User: What is the target, and where does this antibody Fv sit on it?
Target: MFTGLVREVGRVEAVERSGEGAEIVVAAELARELEPGDSIAVDGVCLTAVDTAPSRFRVQAMAETLRRSTLGELAAGTRVNLEPALAVGDRLGGHIVQGHVDGVAEVVGCAAEGFARRVEVRPPARLLRYIVEKGSVALAGVSLTVAAVAESTFSVALIPETQERTTLGELAAGSRVNIEVDVLAKHVDRLVREYVHNLPAAGAGEAGR
Starting design: VH: QVQLQQSDAELVKPGASVKISCKASGYTFTSYLMHWAKQKPEQGLEWIGYINPQNGETKYNEKFKGKATLTADKSSSTAYMQLNSLTSEDSAVYFCKRDDPLHWGQGTTLTVSS VL: DIQMTQSPASLSVSVGETVTITCRASENIDLDVAWYQQKQGKSPQLLVYAADILKDGVPSRFSGSGSGTQYSLKINSLQSEDFGSYYCQHVPDHIETFGGGTRLEIK

Predicted complex (target, then binder):
Amino acid sequence: MFTGLVREVGRVEAVERSGEGAEIVVAAELARELEPGDSIAVDGVCLTAVDTAPSRFRVQAMAETLRRSTLGELAAGTRVNLEPALAVGDRLGGHIVQGHVDGVAEVVGCAAEGFARRVEVRPPARLLRYIVEKGSVALAGVSLTVAAVAESTFSVALIPETQERTTLGELAAGSRVNIEVDVLAKHVDRLVREYVHNLPAAGAGEAGR
Amino acid sequence: QVQLQQSDAELVKPGASVKISCKASGYTFTSYLMHWAKQKPEQGLEWIGYINPQNGETKYNEKFKGKATLTADKSSSTAYMQLNSLTSEDSAVYFCKRDDPLHWGQGTTLTVSS
Amino acid sequence: DIQMTQSPASLSVSVGETVTITCRASENIDLDVAWYQQKQGKSPQLLVYAADILKDGVPSRFSGSGSGTQYSLKINSLQSEDFGSYYCQHVPDHIETFGGGTRLEIK
């Protein structure tokens, strides 16, 4: 479990690919806080540290994880958002982030908006129903509030702190970014669908979704 | 208020090159990708590629690599597509379009006639 | 790499009829389908996105449906302004793929 409040931006030192996945070495100061077996989110993907040293750690990503996320695109020198797993009693400063990336979204526009940057994002179409104005979404492991929803896109506003303390300051039109929708939105959607299916026939008039 | 104004129809000979323009207004040109598509008479639409006007990065449909070259001029808010070594198969209407939120140019008819 | 096969290629129908146009993808595209209407001499206009979400301002007689590899656009009670061409589109990963189109003509 994670919060979407990034602790550090790390740097990929090495990626060693195989038929079963990849081993990724990440340079980071927070590595001294990690032990083998600990969970860490890397761009919002929950991974297990398999080896640690004072200034770097190694994780394994399975082939499916590489296919479903931007982790398949990592190379030496790539910067990544890092968050250690939430401990019992920690504050939930963002929202509930499982570290189970739902897919890869595409940035279709970025524009200055005062001190913020407005980023327009096209998610996988199947995720649009979980994305609502003023709701939560995680992009590359960063908890954000949805500023607006358009036809096939949504937008977020990146405040200066988010731009400086995460990799999201590097986003541009054409960027690919891991997305995880709010798990609460999935549960609400499921419960509403079950409630609508259980309505008497006379009462189901507006429940088109 | 978003407007994508494309250049006028072109009549050209086989083997020549042509450059089609798409002038953007009503939004920040460099903030969004610009896509191009081809539509032949009585056929479907084909995606050609995109350009990021901010940095000039492009991506092409493999079918159009070597045929089309996409460029952008930030100072005039204009995207360009050059088509080389024209044949009759290149006769079509060509559209520019902004990525989502979606907006289409009016189309430019290209006729390649011997 | 993904191919979109649209059918029928053309239809001749009367005002008031119900029309269904289908689009089949070569692999699972997971609701990532848009539908467009194009009048002769004009650019395409978006009707439906994400398989079944109607664009604001599009009449409710239009609807989209489908999942996996099979998708449909339905027009209930066809109106005279609905004649023209219709296209499905798959867009994800910045590679855009269109169906072959359906020409809808007055009978």

Advisor: The target is a bacterial riboflavin synthase, which catalyses the last step in making vitamin B2. The site is mostly strands and loops, with a short helical stretch, and mixes charged side chains with exposed backbone. The structures and affinity changes discussed here are computed, so treat them as plausible estimates rather than measurements. HC and LC mark the binder's heavy and light chains, each numbered sequentially. Residues without either label belong to the target.

User: What does LC D30N do?

Advisor: It is expected to reduce affinity sharply. LC D30, in CDR-L1, lies against R126 and forms a salt bridge with it. Asparagine has nearly the same shape but no charge, and this candidate has no reliable binding pose, which suggests that the charge matters.

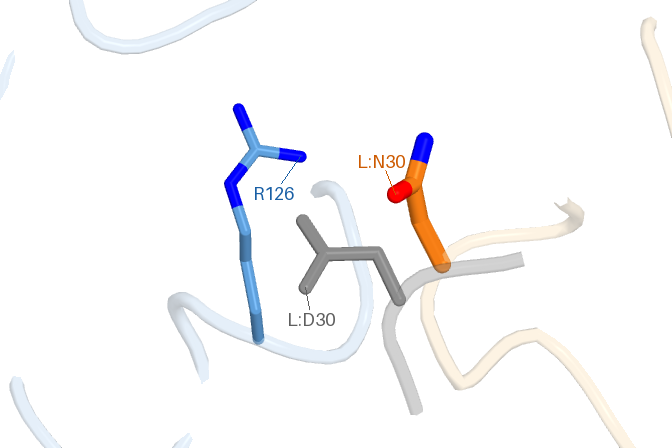
LC D30N beside R126, with the old side chain gray, the new one orange and target residues blue. Each close-up shows one of several predicted models, with close polar atoms joined by dashes; only those that persist from model to model count as bonds in the text.

User: And LC Y49D?

Advisor: A large reduction in affinity is predicted. LC Y49 is a framework residue that rests against L128, E151 and S152 and hydrogen-bonds to the E151 backbone. The candidate cannot be placed with confidence. Aspartate is probably too short to cover that patch, and would bring negative charge near E151.

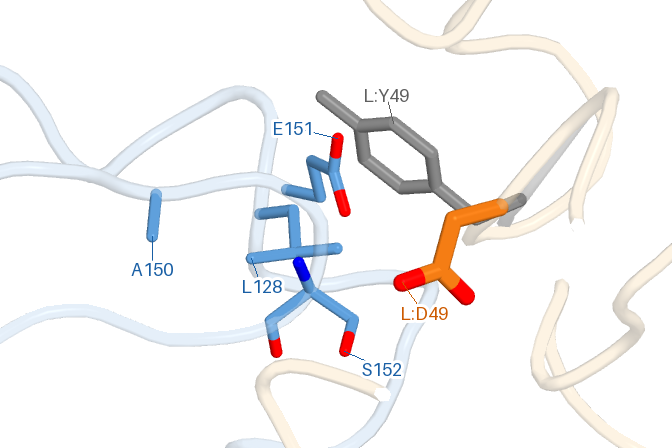
LC Y49D laid onto the earlier design's pose, with L128, A150, E151 and S152.

User: How about HC L33S together with LC D52S?

Advisor: The pair is expected to reduce affinity greatly. HC L33, in CDR-H1, touches A173, while LC D52, in CDR-L2, has no consistent target contact. No dependable pose emerges. Losing leucine's nonpolar surface is a plausible cause, but the mutations' effects cannot be separated.

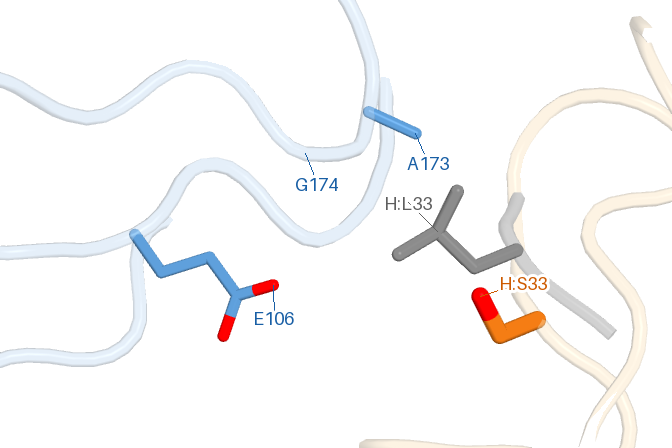
HC L33S with E106, A173 and G174.

User: What about LC Y49R?

Advisor: Predicted affinity falls steeply, and the pose is again uncertain. Arginine could in principle pair with E151, yet it does not replace tyrosine's contacts convincingly. Since both charges fare badly here, the patch around L128 probably favors a flat, neutral ring. The starting sequence remains the working design.

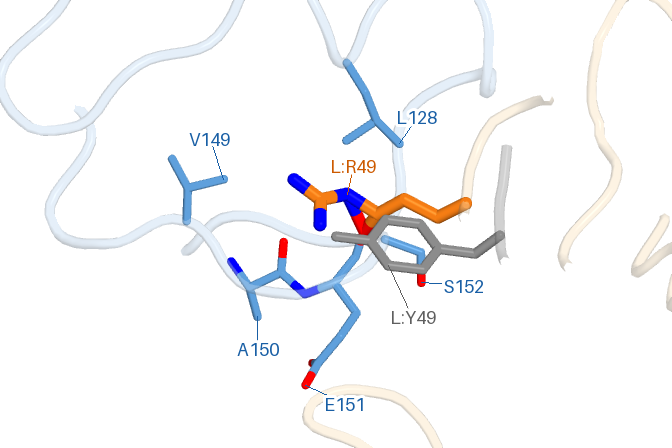
LC Y49R with L128, V149, A150, E151 and S152.

User: What happens with LC V91R?

Advisor: This is expected to enhance affinity greatly, and it becomes the working design. In CDR-L3, valine only grazes R122, whereas arginine lies along it and hydrogen-bonds to S152. Elsewhere, LC K55 gains a salt bridge with E151 and LC H94 a hydrogen bond to the G174 backbone, while LC D32 eases away from A125. The added reach apparently outweighs the repulsion between neighboring arginines, perhaps helped by acidic HC D100, which pairs with R122 in the starting complex.

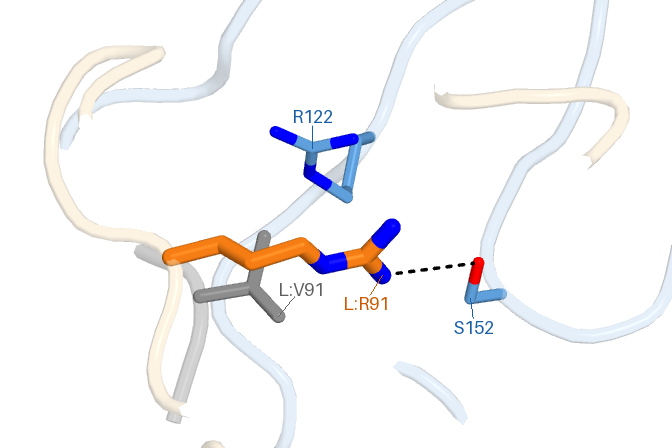
LC V91R with R122 and S152.

User: How does LC H94N fare?

Advisor: It is expected to reduce affinity. This CDR-L3 histidine rests on E106 and G174 and hydrogen-bonds to the G174 backbone. Asparagine keeps a backbone hydrogen bond to E106 and adds a bond to R122, but gives up those ring contacts. HC D100 also ends up near the like-charged E151. The new polar contact seems a poor trade for the lost packing.

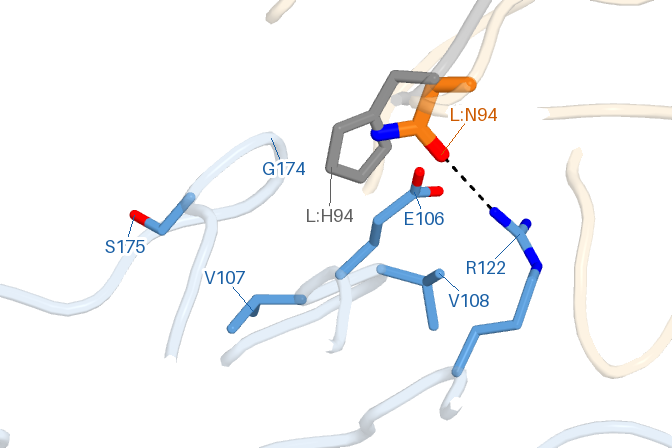
LC H94N with E106, V107, V108, R122, G174 and S175.

User: And LC R91G?

Advisor: Affinity is predicted to drop. Glycine makes a backbone hydrogen bond to R122, but has no side chain to lie against it or reach S152. The salt bridge between LC K55 and E151 also disappears. As with valine, a small residue seems to leave useful space unfilled, so arginine stays.

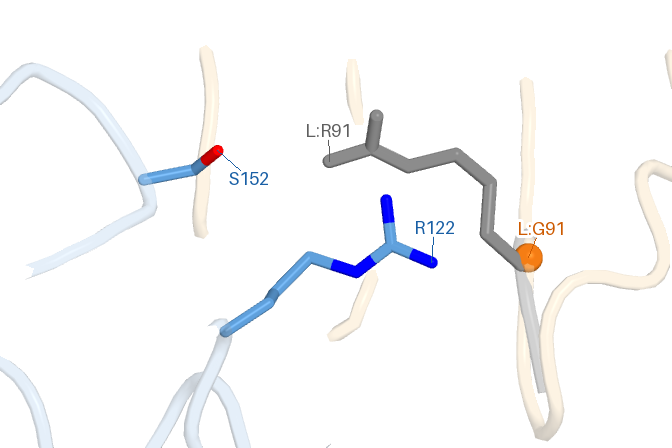
LC R91G with R122 and S152.

User: What does LC A50Q do?

Advisor: The expected effect is reduced affinity. Alanine, in CDR-L2, just brushes A125 and L128. Glutamine presses on A125, but LC Y49 loses its hydrogen bond to the E151 backbone, LC L31 leaves R126 and HC P101 leaves E120. The larger side chain may nudge its neighbors out of place.

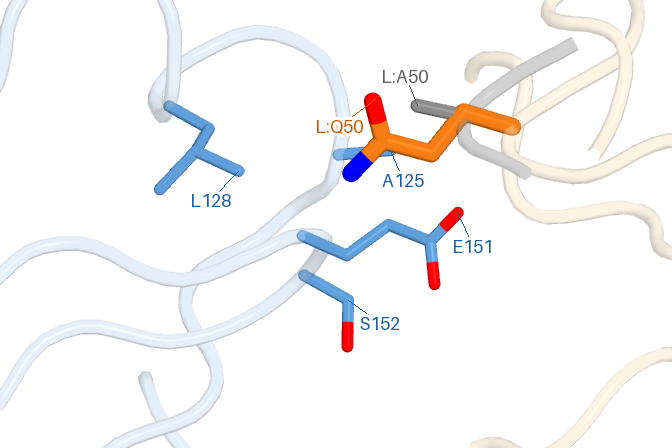
LC A50Q with A125, L128, E151 and S152.

User: How about LC H94F?

Advisor: It is expected to enhance affinity and joins the working design. Phenylalanine gives up histidine's hydrogen bonds but spreads across E106, V107, G174 and S175. HC Y32 also gains contact with E120, and HC D99 with V108. Taken with the asparagine result, this suggests that covering this surface matters more than hydrogen bonding to it.

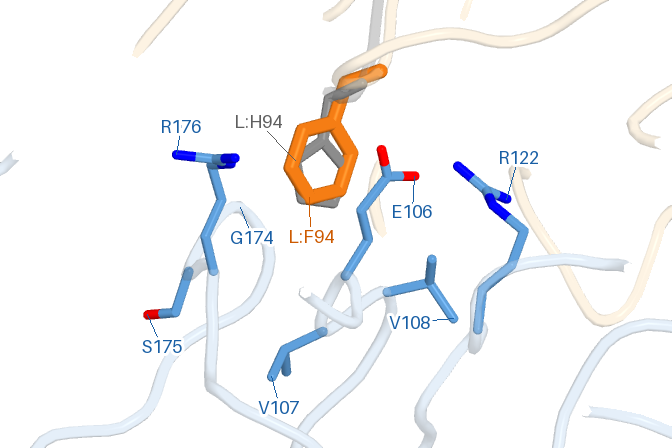
LC H94F with E106, V107, V108, R122, G174, S175 and R176.

User: What about LC D32W?

Advisor: This candidate is expected to reduce affinity. The CDR-L1 aspartate hardly reaches A125, while tryptophan contacts E106, R122, P124 and A125. HC Y32 loses its contact with E120, but otherwise the contacts do little to explain the decline. Touching more of the target is not automatically an improvement.

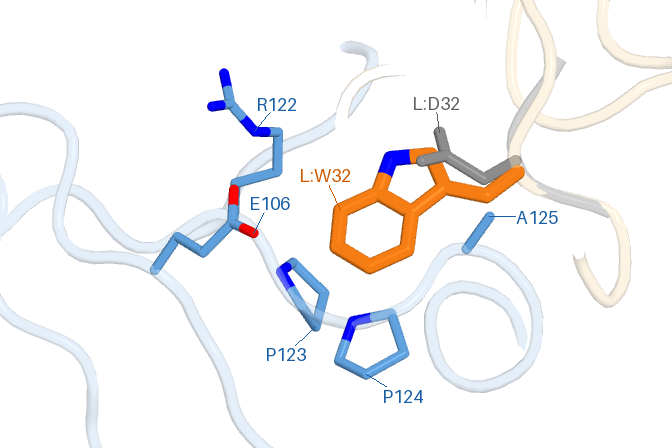
LC D32W with E106, R122, P123, P124 and A125.

User: And HC L33F with LC K55R?

Advisor: Together they are predicted to reduce affinity. Phenylalanine keeps the A173 contact and adds G174, and arginine preserves lysine's salt bridge from CDR-L2 to E151. Despite some gains elsewhere, HC N52 loses its hydrogen bond to the A173 backbone and HC D99 leaves V108. The ring may disturb that edge of the site, though neither mutation can be blamed alone.

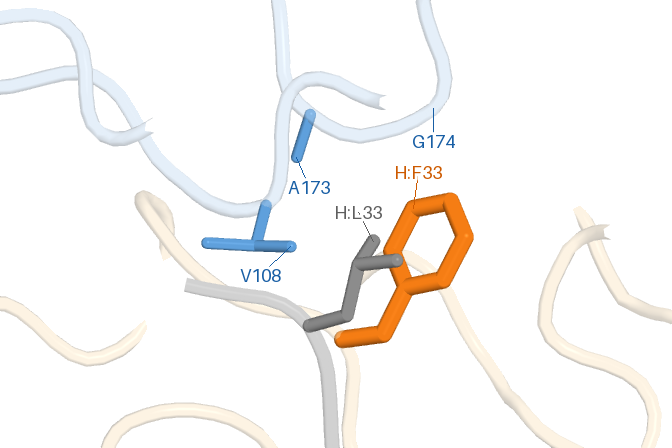
HC L33F with V108, A173 and G174.

User: What does LC D32L do?

Advisor: Reduced affinity is the prediction. Leucine settles against A125, while HC Y32 loses E120 and HC D99 loses V108. Both hydrophobic replacements fare worse than aspartate, so a small or acidic residue may suit this region near R122 and R126, even with little direct contact.

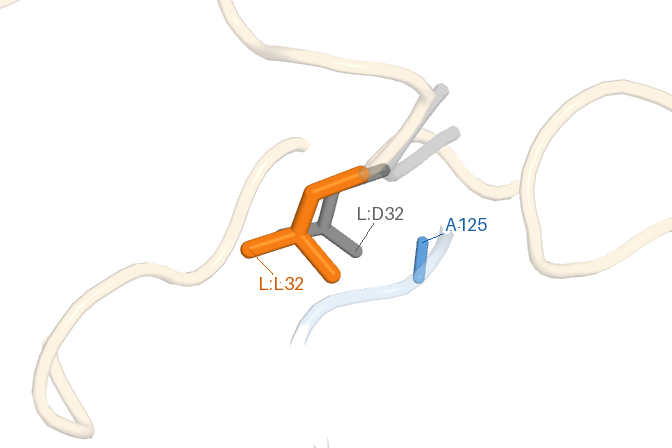
LC D32L with A125.

User: How do HC S31D and HC E57N fare together?

Advisor: They are expected to enhance affinity, and both enter the working design. In CDR-H1, aspartate keeps the backbone-to-backbone hydrogen bond with C110 and the A111 contact, trading serine's additional hydrogen bond for packing against C110. HC L33 gains a backbone-to-backbone bond with V108, while HC P101 leaves E120. HC position 57, in CDR-H2, makes no lasting contact before or after. Closer pairing with the target strand may explain the gain, but neither mutation is assessed alone.

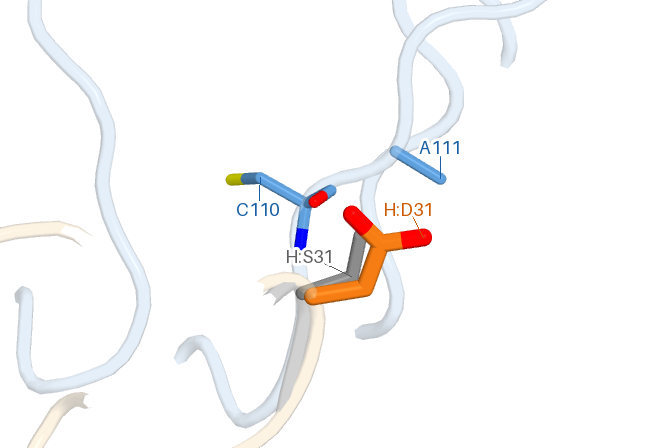
HC S31D with C110 and A111.

User: And LC L31F?

Advisor: Affinity is expected to stay about the same. Leucine, in CDR-L1, lies against R126, whereas phenylalanine lies against R209 at the target's C-terminus. One arginine contact seems simply to replace another, and the working design keeps leucine.

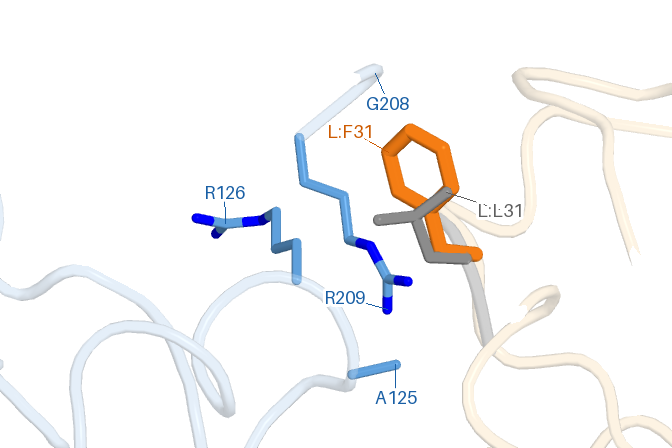
LC L31F with A125, R126, G208 and R209.

User: Which design is best overall?

Advisor: The one carrying LC V91R, LC H94F, HC S31D and HC E57N. Its interface is modelled with confidence, and its affinity is expected to be greatly enhanced over the start.
Final design: VH: QVQLQQSDAELVKPGASVKISCKASGYTFTDYLMHWAKQKPEQGLEWIGYINPQNGNTKYNEKFKGKATLTADKSSSTAYMQLNSLTSEDSAVYFCKRDDPLHWGQGTTLTVSS VL: DIQMTQSPASLSVSVGETVTITCRASENIDLDVAWYQQKQGKSPQLLVYAADILKDGVPSRFSGSGSGTQYSLKINSLQSEDFGSYYCQHRPDFIETFGGGTRLEIK

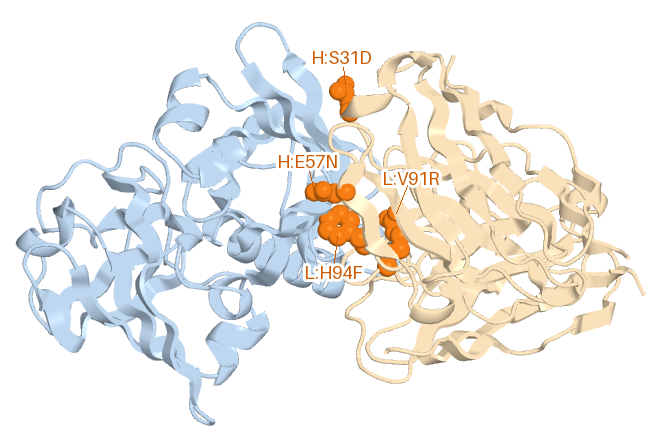
The whole final complex, with the target pale blue, the binder pale orange and the side chains that differ from the start as orange spheres.

User: So what does this target want from a binder?

Advisor: The predictions favor an acidic residue at LC 30 facing R126, tyrosine at LC 49 over L128, E151 and S152, a long arginine at LC 91 beside R122, and a nonpolar ring at LC 94 covering E106, V107, G174 and S175. In the best model, HC D31 and HC L33 pair with the backbone of C110 and V108, and HC N52 bonds to that of A173. Salt bridges join HC D99 and HC D100 to R122, LC K55 to E151, and LC D93 to R176, though their individual worth is not isolated.

The predictions argue against neutralizing LC 30, putting a charge at LC 49, shrinking LC 91 or LC 94, enlarging LC 50, or placing bulky hydrophobic residues at LC 32. Leucine is the cautious choice at HC 33, since its replacements appear only alongside other mutations.